The target is thioredoxin from Alphaproteobacteria.

Target sequence: MGAGFVRICTDANFERDVLGSSRPVLVAFGTSWCGPCRLLGPGLRALAATEKERLMVAKLDVDANPATAERYEVETFPVCILFSDGKEIERLDGYMPLRKIETLLAPHLAAA

Starting binder sequence: NLFTFEEVREIKEELARKYRETGELSEEFLKEILRRFGPFLLRGDADDPEDRRIAKYAWDQLEEVLDEVGIEDKEDYYEQLMDFLAEENPDFKR

Folding the sequences together gives this model.
């Protein structure tokens, strides 16, 4: 189910693709004008590729998708939220390098 | 203002031309890139849709310059850029 690339999440597909996912989904909330959000791009792409069997990685533009951002009280960005079984189970506030993201997610990912 | 997008495009073209003519990717040239784009990138902090569009455009143009000059470790360069922007504007959030 993980596609090996960063998927686009929107208000329209969030219920189906994130909350309805059979695998954990890391959703990066941000904007294209936000510098720290741009910094996350390379790391998120690498994470999606390396963890494609255990994790789906998506991004959501908060300007274009205000309903979902509001629902999860995303007031600053970037914010990465890990969803599993339709529930938020981890929240990573602000930019952090890929290795730190991997460390914080590891307890939530089942061994293949 | 009406000519801000053109200013950003001209900065990108000048920096790209300078690299093509010299082939030099010095620390001073990298700092020049940061200094030239910084004011436009900082517009992303404004609560104004036009400023945010300018910031998005500036990020897009900066990435084109970095691709042309062959920056392989964009994460490291972007960390330096964020530090620079924070020093120039204390209200800027990293």
């Amino acid at each position: 189910m993980g596609a090996g690339f960063v998927r686009i999440c929107t208000d329209a597909n969030f219920e189906r693709d994130v909350l309805g996912s059979s695998r954990p989904v890391l959703v990066a909330f941000g904007t294209s004008w936000c510098g720290p959000c741009r910094l996350l791009g390379p790391g998120l792409r690498a994470l999606a590729a390396t963890e494609k069997e255990r994790l789906m990685v998506a991004k959501l533009d908060v300007d274009a998708n205000p309903a979902t951002a509001e629902r999860y009280e995303v007031e600053t960005f970037p914010v990465c939220i890990l969803f599993s079984d339709g529930k938020e189970i981890e929240r990573l506030d602000g930019y952090m390098p890929l290795r730190k993201i991997e460390t914080l997610l590891a307890p939530h990912l089942a061994a293949a | 203002n009406l000519f801000t997008f053109e200013e950003v495009r001209e900065i990108k073209e000048e920096l790209a031309r300078k690299y093509r003519e010299t082939g030099e990717l010095s620390e001073e040239f990298l700092k020049e890139i940061l200094r030239r784009f910084g004011p436009f990138l900082l517009r992303g902090d404004a609560d104004d849709p036009e400023d945010r569009r300018i910031a998005k455009y500036a990020w897009d143009q900066l990435e084109e310059v970095l691709d042309e000059v062959g920056i392989e470790d964009k994460e490291d360069y972007y960390e330096q850029l964020m530090d620079f922007l924070a020093e120039e504007n204390p209200d800027f959030k990293r």

All structures and outcomes described here are computed predictions, and none has been tested by experiment.

The first mutant changes the binder's aspartate 60 to tyrosine, in helix 3, and glutamate 79 to lysine, in helix 4. It is a poorer predicted binder than the starting sequence, which remains the parent. Neither design is placed reliably on the target, so contacts cannot explain the difference.

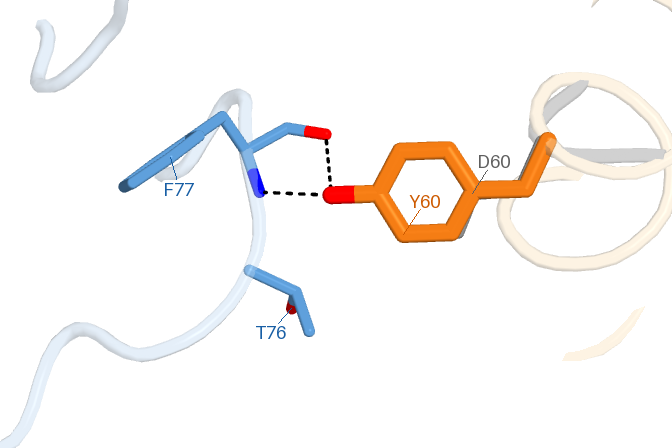
Aspartate 60 to tyrosine near target Thr76 and Phe77, with the old binder laid onto the new pose (old side chain gray, new one orange, target residues blue). Dashes in these pictures mark polar contacts in a single prediction; the description keeps to bonds found in a majority of the models.

Changing lysine 56 to serine, in helix 3, together with phenylalanine 84 to tyrosine, in helix 4, is expected to help. The binder now adopts a well-defined position, with Ser56 lying against target Ser32, hydrogen bonding to it, and making a backbone hydrogen bond to target Arg38. Tyr84 has no consistent contact. A small polar residue may let helix 3 approach closely, though the two changes are not separated. Both enter the parent sequence.

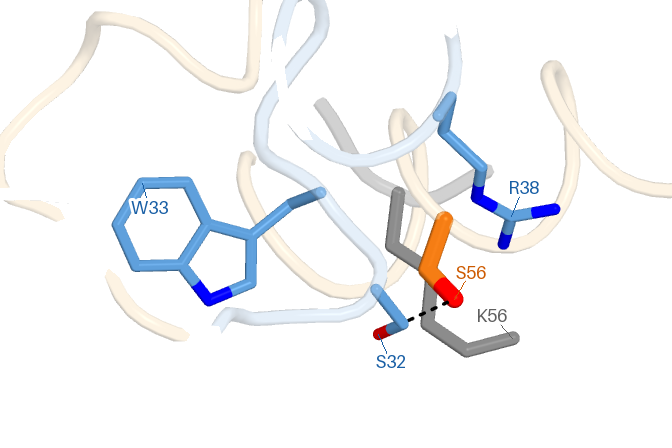
Lysine 56 to serine, with target Ser32, Trp33 and Arg38.

Tryptophan 59 to tyrosine, in helix 3, is predicted to destabilize the complex and is discarded. Tyrosine keeps tryptophan's contacts with target Gly35 and Arg38 and adds Leu39, while binder Glu75 and Glu79 reach target Leu98 and Pro97, respectively. However, the hydrogen bond from binder Ser56 to target Ser32 disappears, as does the salt bridge from binder Glu63 to target Arg38. These polar losses may outweigh the added packing.

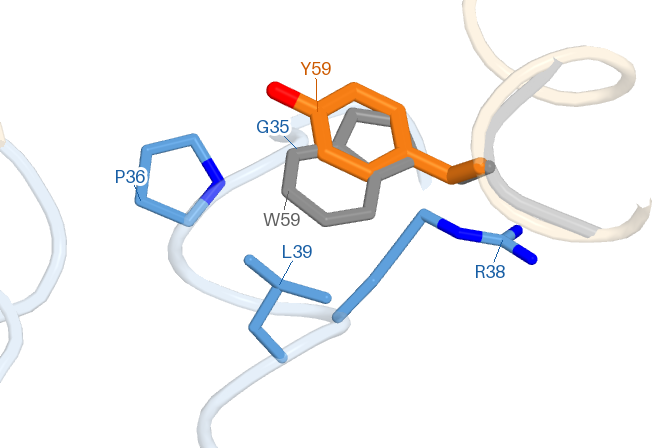
Tryptophan 59 to tyrosine, with target Gly35, Pro36, Arg38 and Leu39, the old binder laid onto the new pose.

With methionine 82 changed to tyrosine, in helix 4, the design is expected to be a stronger binder. Methionine touches only target Leu39, whereas tyrosine spans Leu39 and Tyr95. The broad ring probably covers more of this hydrophobic surface, and it is carried forward.

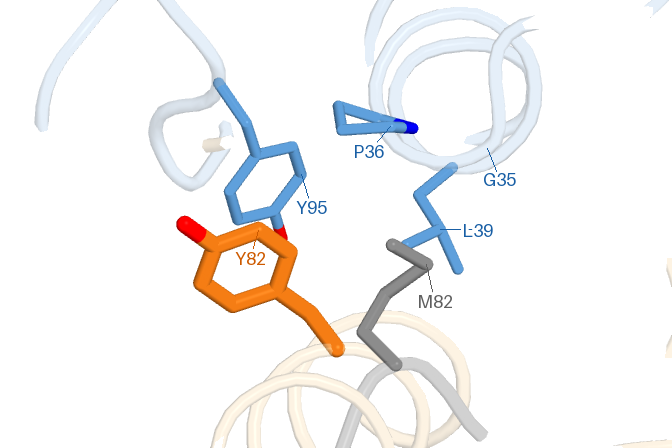
Methionine 82 to tyrosine, with target Gly35, Pro36, Leu39 and Tyr95.

Tyrosine 82 to leucine is expected to hurt. Leucine retains target Leu39 but misses Tyr95, and the binder's loop residue Phe92 comes away from target Gly35 and Leu39. Hydrogen bonds gained from binder Glu79 to target Tyr95 and, through the backbone, from binder Ser56 to target Arg38 apparently do not compensate. Hydrophobicity alone seems insufficient here, and tyrosine stays.

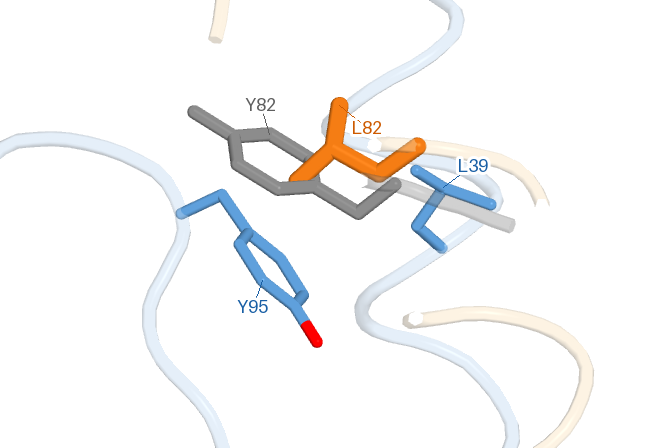
Tyrosine 82 to leucine, with target Leu39 and Tyr95.

A mutant combining tryptophan 59 to glutamate with phenylalanine 92 to tryptophan is far less likely to bind, by the model. In the parent sequence, Trp59 covers target Gly35, Arg38 and Leu39, and Phe92 covers Gly35, Pro36 and Leu39. The mutant has no reliable placement and is dropped. A charge on this largely nonpolar patch, an oversized ring in the loop, or both could be responsible.

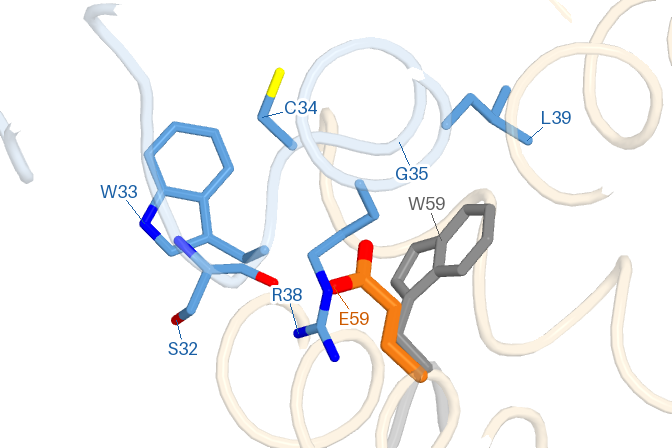
Tryptophan 59 to glutamate, laid onto the earlier design's pose, with target Ser32, Trp33, Cys34, Gly35, Arg38 and Leu39.

Lysine 74 to isoleucine, in helix 4, gives a better predicted binder. Lysine only grazes target Pro42, while isoleucine rests firmly against it. A branched hydrocarbon is plausibly a better partner for the proline ring than a flexible, charged chain, and Ile74 joins the parent sequence.

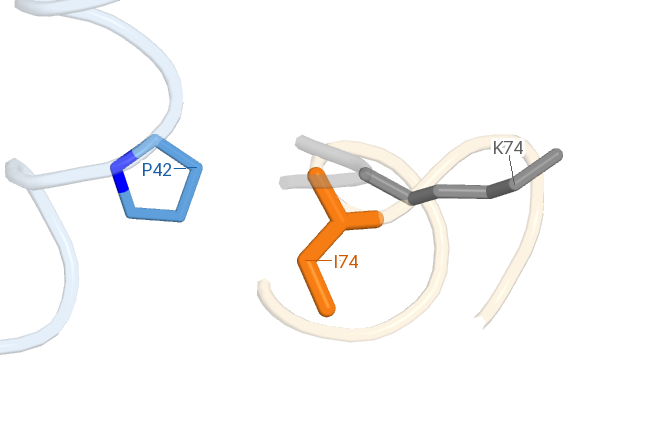
Lysine 74 to isoleucine, with target Pro42.

Next door, glutamate 75 to valine is predicted to stabilize the complex. Valine preserves glutamate's contact with target Pro42 and adds Leu98, probably extending the hydrophobic seam while removing a charge from it. This change is also kept.

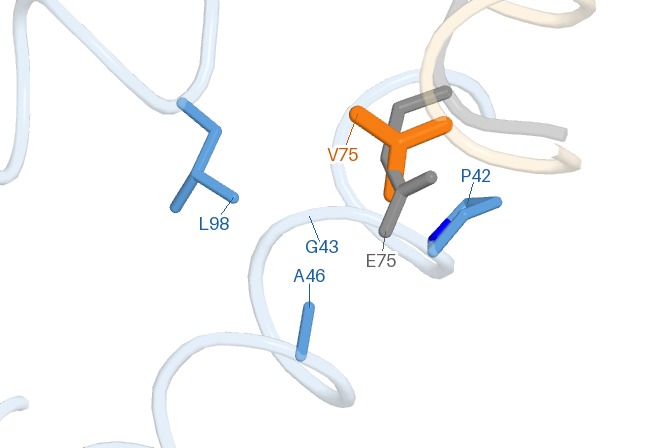
Glutamate 75 to valine, with target Pro42, Gly43, Ala46 and Leu98.

Changing serine 56 to lysine and valine 75 to asparagine yields what is expected to be a weaker binder. Lysine still lies against target Ser32 and Trp33 but lacks serine's hydrogen bond to Ser32. Asparagine keeps target Pro42 and trades Leu98 for a hydrogen bond to the backbone of Gly43. Either loss could matter, and the parent sequence stands.

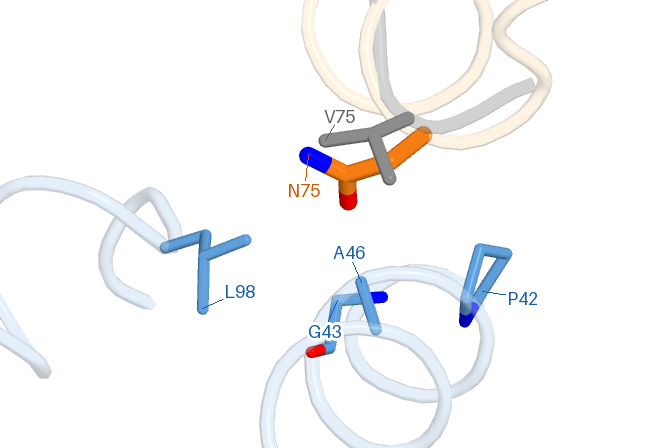
Valine 75 to asparagine, with target Pro42, Gly43, Ala46 and Leu98.

Tryptophan 59 to tyrosine, made again in the present parent sequence, leaves predicted binding about the same. Both rings cover target Gly35, Arg38 and Leu39, and the mutant adds contacts from binder Val75 to target Gly43 and from binder Tyr82 to target Pro36. No polar contacts are lost this time, which suggests that the cost of the smaller ring depends on the surrounding sequence. Tryptophan is retained.

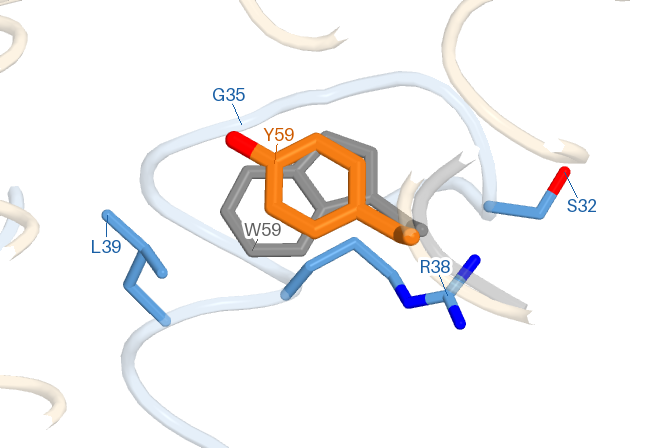
Tryptophan 59 to tyrosine, with target Ser32, Gly35, Arg38 and Leu39.

Pairing tryptophan 59 to phenylalanine with valine 75 to asparagine is expected to hurt, and neither is adopted. Phenylalanine touches the same target residues as tryptophan, while asparagine again gives up target Leu98 for the Gly43 backbone. Its presence in both poorer mutants casts suspicion on Asn75, although it is not examined alone.

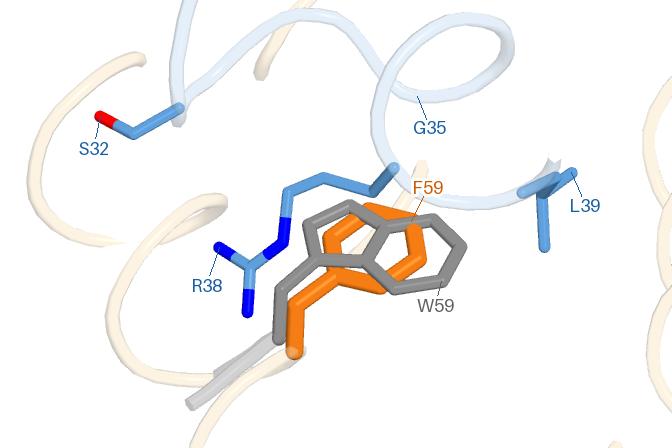
Tryptophan 59 to phenylalanine, with target Ser32, Gly35, Arg38 and Leu39.

Tyrosine 78 to alanine with leucine 81 to lysine, both in helix 4, produces a poorer predicted binder. In the parent sequence, Tyr78 bridges target Leu39 and Pro42, and Leu81 touches Leu39. Neither replacement holds a lasting contact, and the binder shifts: its Ile74 and Val75 leave target Pro42, Val75 also leaves Leu98, and its Asp73 meets Pro42 instead. The original pair appears to anchor the helix and is preserved.

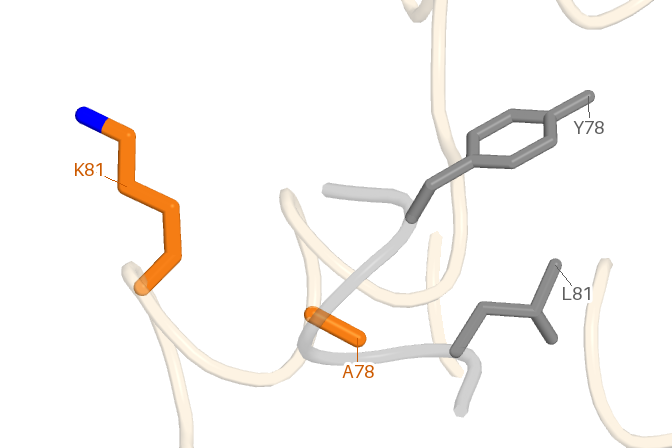
Tyrosine 78 to alanine and leucine 81 to lysine, with the old binder laid onto the new pose and no target residue near enough to draw.

In helix 3, arginine 52 to isoleucine with glutamate 63 to tyrosine is predicted to destabilize the complex greatly. In the parent sequence, Arg52 lies against target Trp33 and Glu63 forms a salt bridge with target Arg38. The mutant cannot be positioned with confidence and is set aside. Losing the charge pair, the long side chain beside the indole ring, or both may explain this.

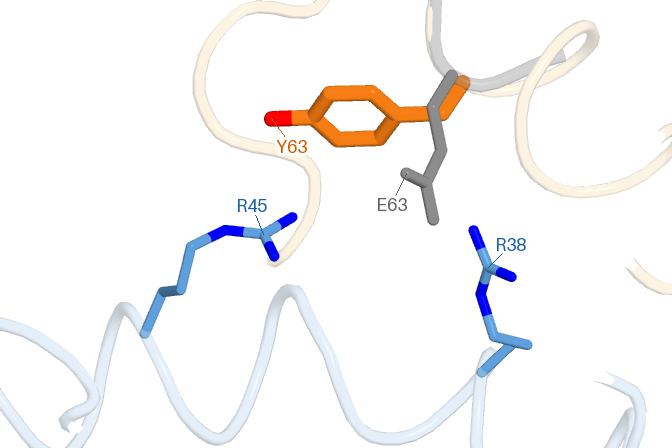
Glutamate 63 to tyrosine, laid onto the earlier design's pose, with target Arg38 and Arg45.

Changing glycine 70 to proline, in a loop, and leucine 81 to methionine makes the design more likely to bind, by the model. Position 70 has no regular target contact before or after, and methionine touches target Leu39 just as leucine does. The gains lie elsewhere: binder Ala55 meets target Trp33, and binder Ile71 meets target Pro42 and Arg45. Proline may stiffen the approach to helix 4, or methionine may allow closer seating. Both pass into the parent sequence.

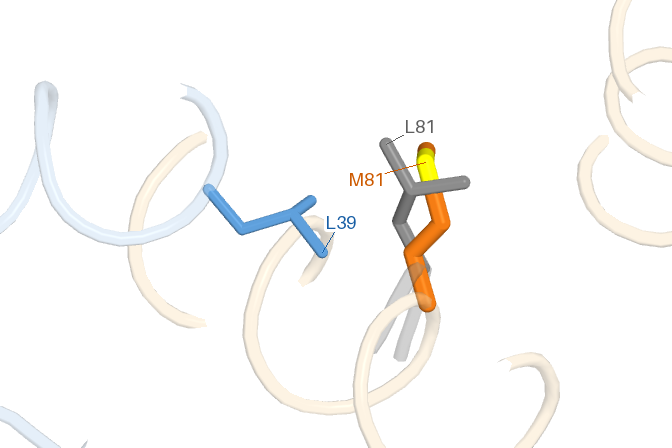
Leucine 81 to methionine, with target Leu39.

Tyrosine 82 to serine with arginine 94 to lysine, at the binder's C-terminus, is expected to give a much weaker binder. No dependable arrangement remains, and the mutant is dropped. Since Arg94 only brushes target Pro36 and Phe77 in the parent sequence, removing the ring that spans target Leu39 and Tyr95 is the likelier cause, consistent with the leucine result at position 82.

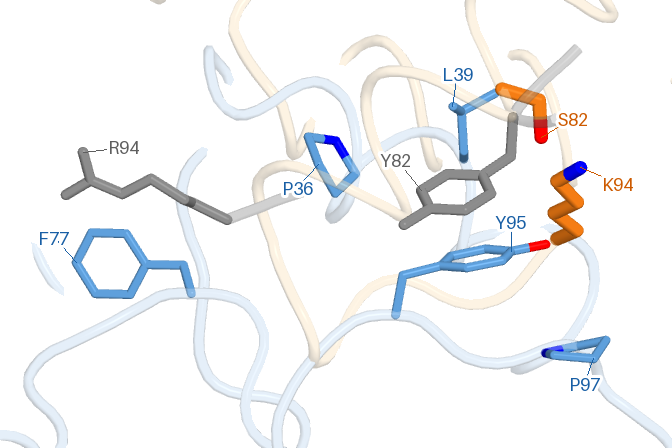
Tyrosine 82 to serine and arginine 94 to lysine, laid onto the earlier design's pose, with target Pro36, Leu39, Phe77, Tyr95 and Pro97.

Tyrosine 78 to arginine is expected to hurt severely. Arginine keeps target Leu39 but loses Pro42. As with alanine, the ring that bridges these residues is gone, and a positive charge on nonpolar surface near target Arg38 may add to the cost. Tyr78 stays.

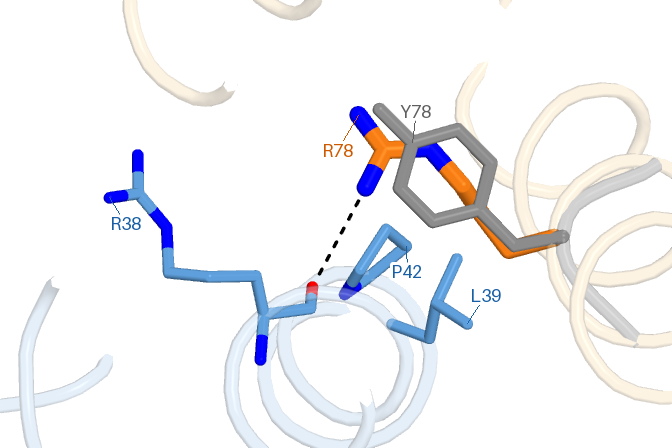
Tyrosine 78 to arginine, with target Arg38, Leu39 and Pro42.

The best design overall carries Ser56, Pro70, Ile74, Val75, Met81, Tyr82 and Tyr84. It is a far better predicted binder than the starting sequence, and its interface is modelled with confidence.

Final binder sequence: NLFTFEEVREIKEELARKYRETGELSEEFLKEILRRFGPFLLRGDADDPEDRRIASYAWDQLEEVLDEVPIEDIVDYYEQMYDYLAEENPDFKR

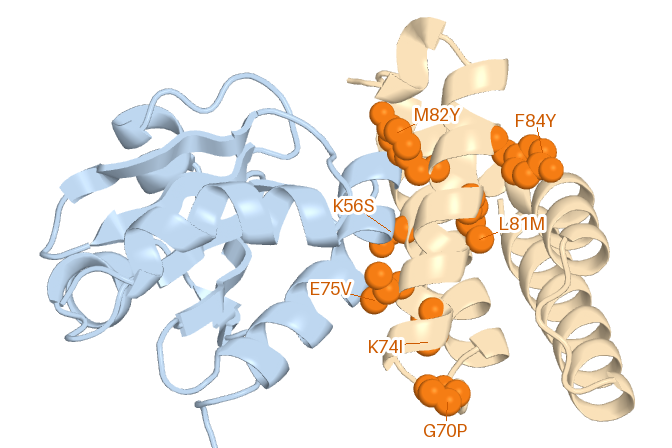
The final complex, with the target pale blue, the binder pale orange and side chains that differ from the start as orange spheres.

The predictions favor a binder that covers the target's hydrophobic surface around Leu39 and Pro42. The clearest preferences are for tyrosine at binder position 78, bridging those residues, and at 82, reaching target Tyr95. Branched nonpolar side chains suit positions 74 and 75, against target Pro42 and, for 75, Leu98. Binder Ile71 and Met81 extend this packing, while Trp59 and Phe92 cover target Gly35 and Leu39, with tyrosine tolerated at 59 in one background.

Around this core, the favored design has a small hydrogen-bonding residue at 56 for target Ser32, Arg52 and Ala55 against target Trp33, and acidic residues at 60 and 63 for target Arg38. Binder Glu79 touches target Pro97 and hydrogen bonds to the backbone of Leu98. These polar roles are less certain, since none is tested by a single change. The predictions argue against shrinking the rings at 78 and 82, placing charged or small polar side chains in the hydrophobic core, and trading its packing for an extra hydrogen bond.